How can a small helical protein grip a surface where oily side chains lie among charged ones? Covering nonpolar groups is generally favorable, but taking a charge out of water is costly unless it finds a partner. That is the problem posed by this target, a pyridoxamine 5'-phosphate oxidase N-terminal domain-containing protein from Bacillota.

Target sequence: MDFKDCMQFIMESQATCTLCTVEGDQPRGRGMIPLWVKDDGIYFTTAASKNLYKQLRTNSKVELCFVTSQPIKHLRVMGDVEFVEDSALREKALEERPFLKALGFDTSNNPNFILFRVVNGEAHFWTWGDNLKEADIPRIKF

Starting 65-residue minibinder: GLSLKQLKEELHELLVSFFKKKGLTPEKAAKMDGPDEFISGMTPEEKERFFYLTREIMKYNYENQ

Co-folded model of the target and the binder:
Amino acid sequence: MDFKDCMQFIMESQATCTLCTVEGDQPRGRGMIPLWVKDDGIYFTTAASKNLYKQLRTNSKVELCFVTSQPIKHLRVMGDVEFVEDSALREKALEERPFLKALGFDTSNNPNFILFRVVNGEAHFWTWGDNLKEADIPRIKF
Amino acid sequence: GLSLKQLKEELHELLVSFFKKKGLTPEKAAKMDGPDEFISGMTPEEKERFFYLTREIMKYNYENQ
Repeated sequence: MDFKDCMQFIMESQATCTLCTVEGDQPRGRGMIPLWVKDDGIYFTTAASKNLYKQLRTNSKVELCFVTSQPIKHLRVMGDVEFVEDSALREKALEERPFLKALGFDTSNNPNFILFRVVNGEAHFWTWGDNLKEADIPRIKF
Repeated sequence: GLSLKQLKEELHELLVSFFKKKGLTPEKAAKMDGPDEFISGMTPEEKERFFYLTREIMKYNYENQ
């Protein structure tokens, strides 16, 4: 069980997750779709005007929860957010996801266009067989 | 299967058509907390195609990184 098993699950789980953040003492969450899954992290986009960005700016700690229902299986990824300011990666994001322009991210240097990645990850799977046995669940480092 | 270019083009066309149908503007999109809000407005057929295309693009990018 390794990083590649996690990436396969993300791709099979319909590419959506709950991205959990912290605002002071309050957990927050919203549905997100990864832009890329790479060896160096899990990439997302957002807008600087959204609460998500403000929360990430003040506390980089996150958890991603990827869930299936048939079978019931979770992948939970805890990690840190790094904002990605590399112009080449930002341009690639717009090229590969042209619908970002329809959402108002017109150029790669738009200050409202935020690219970030989750790094330093620790992940685990959960299924019903793990219920009441959570201490035994293997942890997978990224 | 479809090429990465074809997948991206189909995803773009799907989303542009959906946004036009719903009158979704950049101002409205900026107020949404995440993509789940616009996905919930899709028909079952639109959702199925959307998730297929996004999954295939992600697989391609992972395999060719």

All structures and effects here come from a structural model, so they are plausible predictions that no experiment has checked. Every substitution is in the binder, and each mutant is compared with the baseline, the best design up to that point.

Leu4, in the binder's first helix, makes no steady contact with the target. What does L4F do?

Result: Predicted affinity increases, and this mutant becomes the baseline. Phe4 rests against target Glu96. The larger ring probably reaches nonpolar carbons of the glutamate that leucine misses.

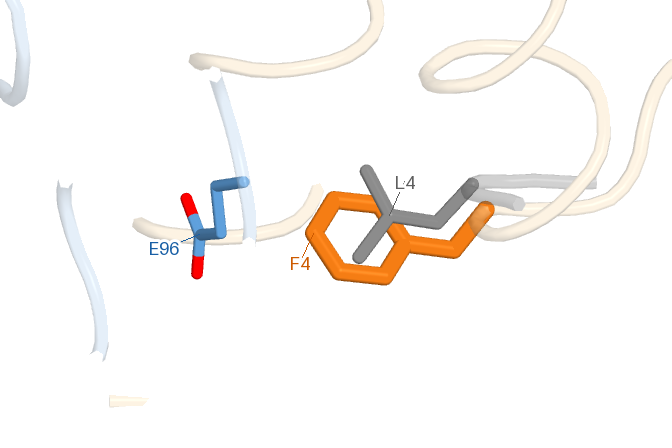
L4F beside target Glu96, with the old side chain in gray, the new one in orange and target residues in blue. These views use one predicted model apiece and draw its polar contacts as dashes; the text follows the consensus of the predictions, so the two can differ.

The binder's terminal Gln65 lies against target Lys38 and Asp39, hydrogen-bonding to the side chain and backbone of Asp39. How does Q65E fare?

Result: Computed binding goes down, so Gln65 stays. Glu65 forms a salt bridge with Lys38 but loses Asp39, probably because it cannot donate hydrogen bonds and repels the aspartate.

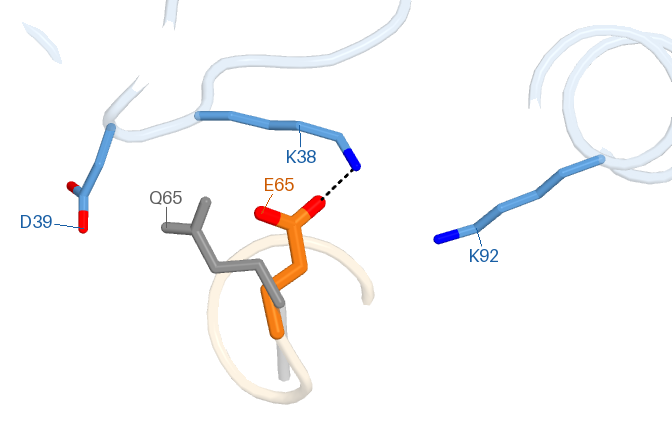
Q65E with target Lys38, Asp39 and Lys92.

His12, in the first helix, touches target Pro98 and hydrogen-bonds to the backbone of Phe99. What follows from H12L?

Result: The substitution is predicted to be damaging and is dropped. Leucine still touches Pro98, but its side chain cannot supply the hydrogen bond, which likely explains the loss.

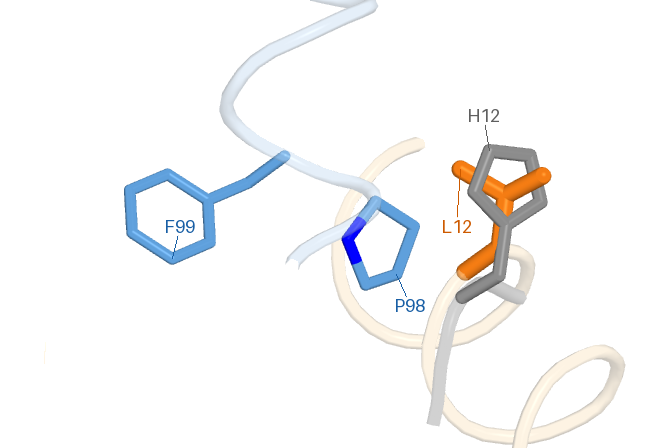
H12L with target Pro98 and Phe99.

Return to Gln65 and its hydrogen bonds to target Asp39. What happens with Q65R?

Result: Predicted affinity decreases, and the baseline stands. Arg65 makes a salt bridge with Asp39 but gives up the backbone hydrogen bond and the contact with Lys38. Between these opposite charges, a neutral amide seems to fit better than either charge.

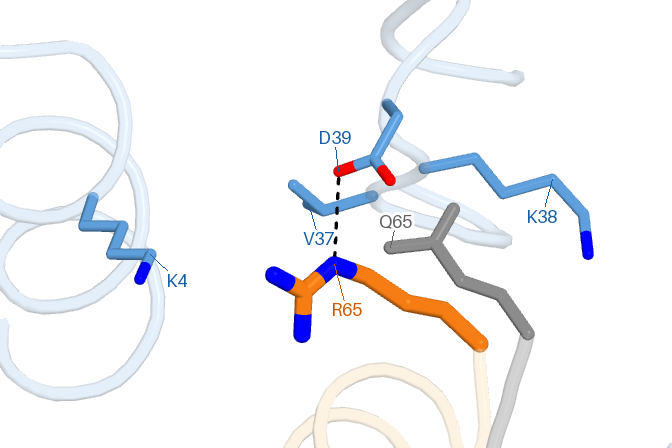
Q65R with target Lys4, Val37, Lys38 and Asp39.

Ala29, in the second helix, touches target Leu103. What is the effect of A29H?

Result: It is predicted to boost binding and joins the baseline. His29 contacts both Leu103 and Phe105, and its backbone hydrogen-bonds to target Lys50. Nearby, binder Asp33 gains a salt bridge with target Arg30 and a hydrogen bond to the Leu52 backbone. The ring may fill spare room and settle the adjoining loop.

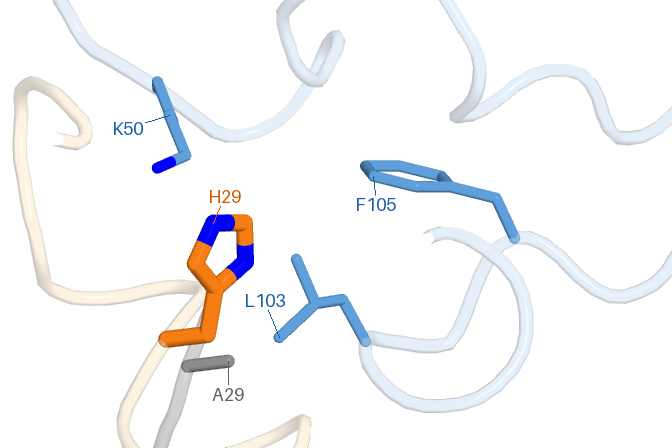
A29H with target Lys50, Leu103 and Phe105.

Binder Phe19 lies on target Phe99 and Leu103, while Leu24 grazes Leu103. Tyr62, in the fourth helix, contacts target Met7, Met11, Val37 and Lys38 and hydrogen-bonds to Asp39. What do F19Q, L24F and Y62K do together?

Result: Predicted affinity decreases sharply, and the mutant is discarded. The model cannot place this binder reliably, so its contacts are unknown. Making two aromatic positions polar is a plausible cause, but the substitutions cannot be judged separately.

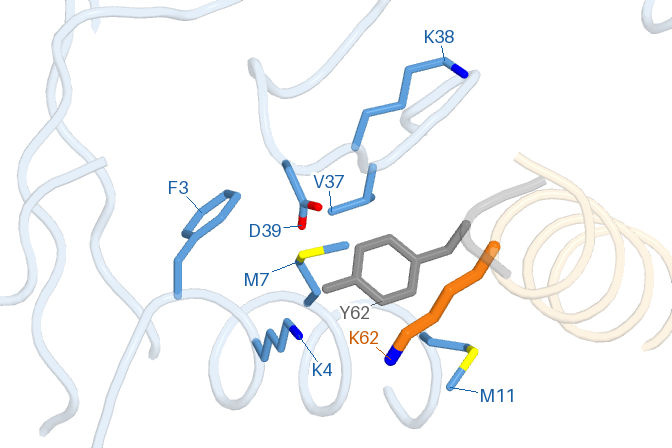
Y62K with target residues including Met7, Met11, Val37 and Asp39.

Binder Ala30 sits at the fringe of target Ser49 and Lys50, and Gly34 skims Arg30, Gly31 and Met32. Met58, in the fourth helix, rests on target Met11 and Pro34. How do A30E, G34R and M58Q fare?

Result: The set is predicted to be severely damaging and is not kept. Glu30 hydrogen-bonds to target Asn112 and Gln58 to the Pro34 backbone, while Arg34 makes little contact. These bonds apparently cannot repay the loss of methionine's nonpolar contacts and Asp33's polar ones, though no single substitution can be blamed.

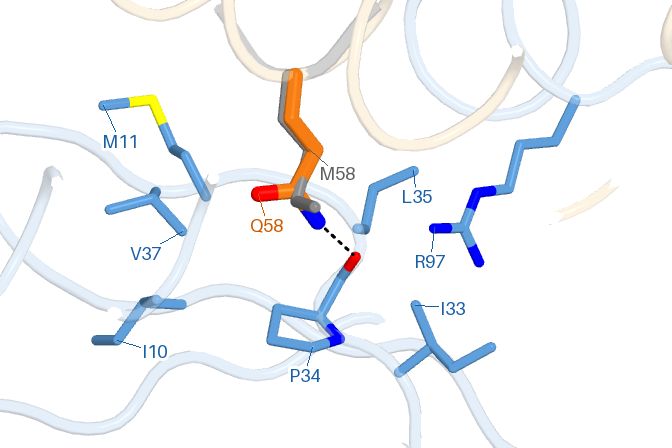
M58Q with target residues including Met11, Pro34 and Val37.

Binder Val16 touches target Phe99, Leu24 brushes Leu103, and Pro35, in the third helix, lies on Met32. What comes of V16L, L24K and P35Q?

Result: Computed binding goes down, leaving the baseline unchanged. Gln35 hydrogen-bonds to target Gly31, Ile33 and Thr45, but Leu16 only grazes Ala102 and Lys24 has no steady partner. Binder Leu11 also leaves Phe99. Lost nonpolar contact may outweigh the added bonds.

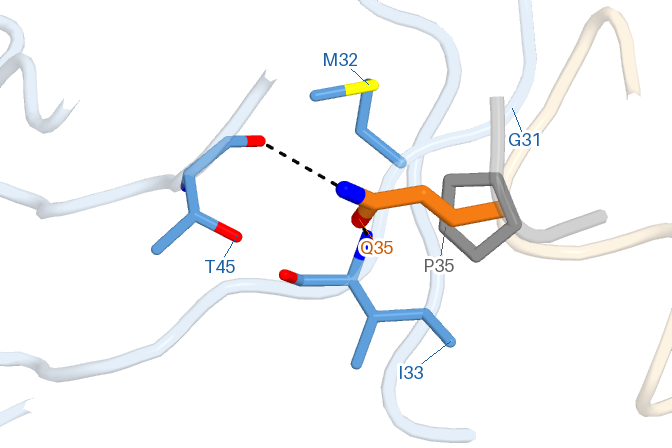
P35Q with target Gly31, Met32, Ile33 and Thr45.

Arg55, in the fourth helix, lies against target Met11 and Glu12. What does R55K do?

Result: It is predicted to be tolerated, with no clear gain, so Arg55 stays. Lys55 forms a salt bridge with Glu12 but leaves Met11, perhaps an even trade.

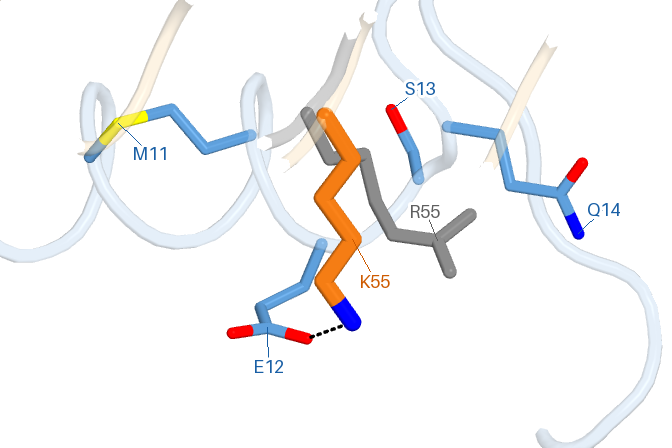
R55K with target Met11, Glu12, Ser13 and Gln14.

Phe19, in the first helix, covers target Phe99 and Leu103. What is the effect of F19V alone?

Result: Computed binding goes down steeply, and Phe19 is retained. Valine reaches only Leu103. Binder Phe4 loses its contact with target Glu96, and Leu11 and His12 lose theirs with Phe99, suggesting that the large ring helps seat the whole helix.

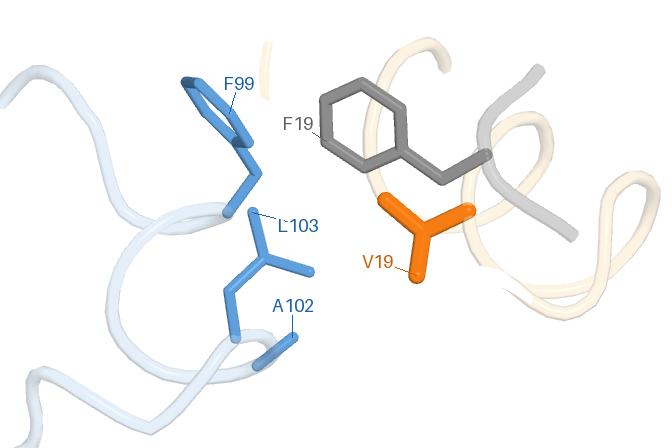
F19V with target Phe99, Ala102 and Leu103.

Pro26, in the second helix, sits on target Leu103 and Gly104. How does P26R compare?

Result: It is predicted to diminish binding greatly and is set aside. Arg26 touches the same residues, so the direct contacts do not explain the drop. Proline's rigidity may position its neighbors, since binder His29 loses target Phe105 and Asp33 loses Leu52.

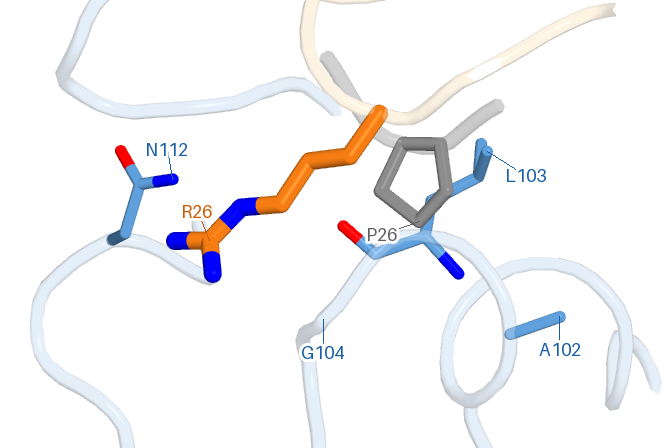
P26R with target Ala102, Leu103, Gly104 and Asn112.

Binder Leu15 contacts target Phe99, Pro26 contacts Leu103 and Gly104, and Asp33 bonds to Arg30 and the Leu52 backbone. What happens with L15Y, P26S and D33E?

Result: Predicted affinity decreases substantially, so none is adopted. Tyr15 keeps Phe99, Ser26 keeps only Leu103, and Glu33 hardly reaches Arg30. Conserving a charge need not conserve its geometry, although losing the proline could also account for the drop.

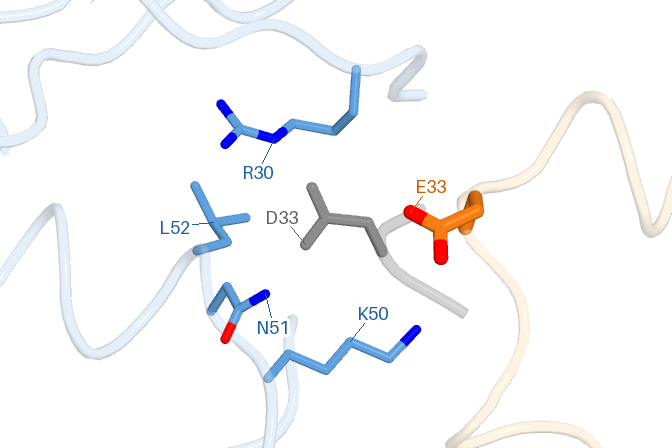
D33E with target Arg30, Lys50, Asn51 and Leu52.

Consider again Arg55, next to target Met11 and Glu12. What does R55L do?

Result: Computed binding is essentially unchanged, as is the baseline. Leu55 lies on Met11 and Gln14. With lysine and leucine both tolerated, positive charge seems dispensable here.

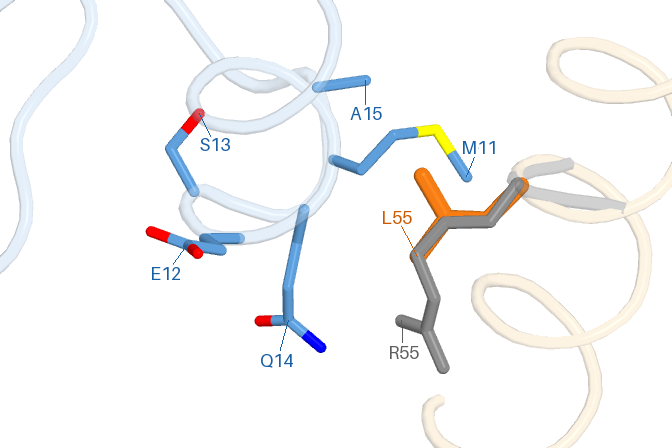
R55L with target Met11, Glu12, Ser13, Gln14 and Ala15.

Binder His12 engages target Pro98 and Phe99, Leu15 touches Phe99, and Tyr62 spans Met7, Met11, Val37, Lys38 and Asp39. How do H12L, L15M and Y62L fare?

Result: Together they are predicted to diminish binding and are not carried forward. Leu12 and Met15 both touch Phe99, but histidine's hydrogen bond is gone, and Leu62 keeps only the target methionines. H12L is unfavorable alone, so the other two effects remain unclear.

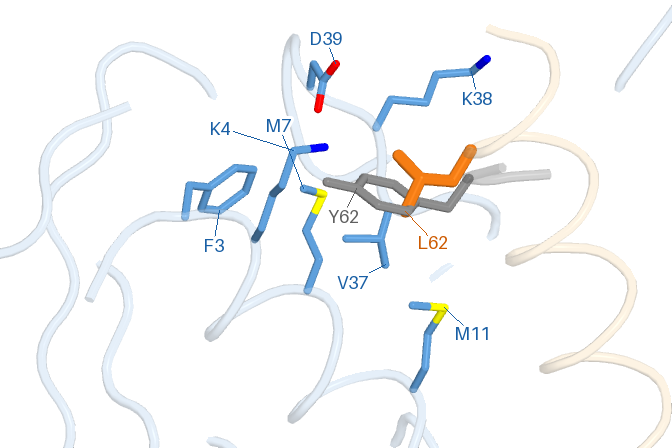
Y62L with target residues including Met7, Met11, Val37 and Asp39.

Binder Phe4 rests against target Glu96. What follows from F4G?

Result: A large fall in binding is predicted, and Phe4 stays. Glycine makes no steady contact, and distant Asp33 loses its bonds to the target. As with leucine, the ring's contact is missing, and glycine may also loosen the helix.

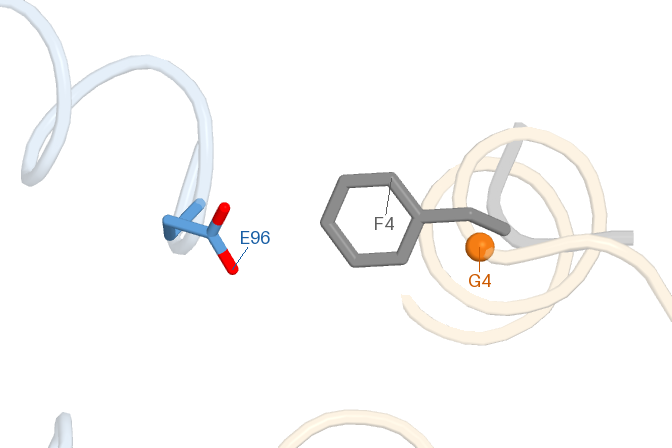
F4G with target Glu96.

Thr54, in the fourth helix, has no steady target partner. What is the effect of T54D?

Result: The substitution is predicted to be advantageous and enters the baseline. Asp54 forms a salt bridge with target Arg97, while binder Arg55 and Asn61 gain hydrogen bonds to target Ser13 and Lys92. The likely benefit is a new charge pair that sacrifices no contact at this position.

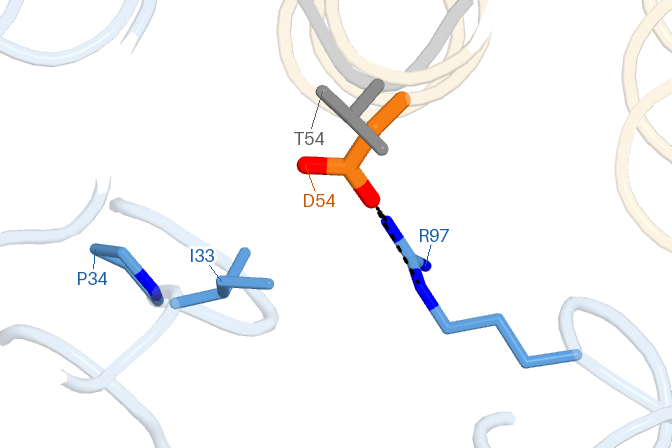
T54D with target Ile33, Pro34 and Arg97.

Binder Lys8 forms a salt bridge with target Glu95 and lies against Glu96. Leu15 touches target Phe99, and Phe38, in the third helix, has no steady contact. What do K8I, L15M and F38Y do?

Result: Computed binding goes up, and all three are kept. Ile8 trades the salt bridge for nonpolar contact with Pro98 while keeping Glu96, Met15 stays on Phe99, and Tyr38 reaches Leu103. Broader coverage of this oily patch may be responsible, but the credit cannot be divided.

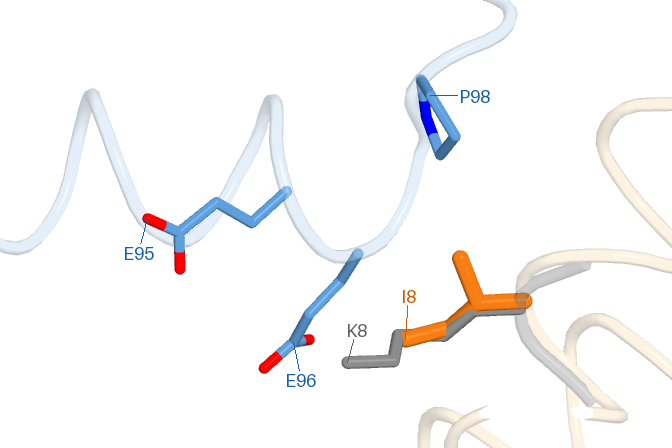
K8I with target Glu95, Glu96 and Pro98.

This mutant is the best overall. It carries L4F, K8I, L15M, A29H, F38Y and T54D, and its predicted binding is far stronger than the starting design's, with a confidently modelled interface.

Final sequence: GLSFKQLIEELHELMVSFFKKKGLTPEKHAKMDGPDEYISGMTPEEKERFFYLDREIMKYNYENQ

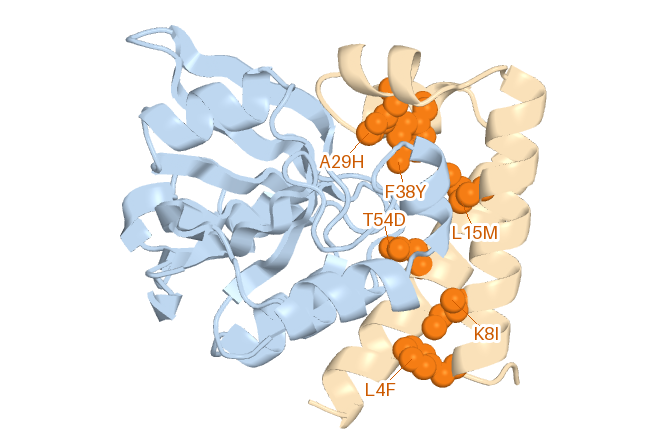
The final complex, with the target in pale blue, the binder in pale orange and side chains that differ from the start as orange spheres.

What, then, does this target want? The predictions favor broad coverage of its stretch from Glu96 to Phe105. On the binder, that means aromatic rings at 4 and 19, proline at 26, and histidines at 12 and 29, which combine packing with hydrogen bonding. Ile8, Met15 and Tyr38 are favored as a group. Binder Met58 and Tyr62 cover a second nonpolar patch around target Met11, though they are only ever replaced alongside other residues.

Among polar contacts, the predictions favor aspartate at binder position 54 for target Arg97 and neutral glutamine at 65 for Lys38 and Asp39, and they suggest keeping Asp33 facing Arg30. Position 55 accepts arginine, lysine or leucine. They argue against shrinking the aromatic anchors, replacing Pro26, removing His12's hydrogen bond, or adding a salt bridge at the expense of well-placed hydrogen bonds.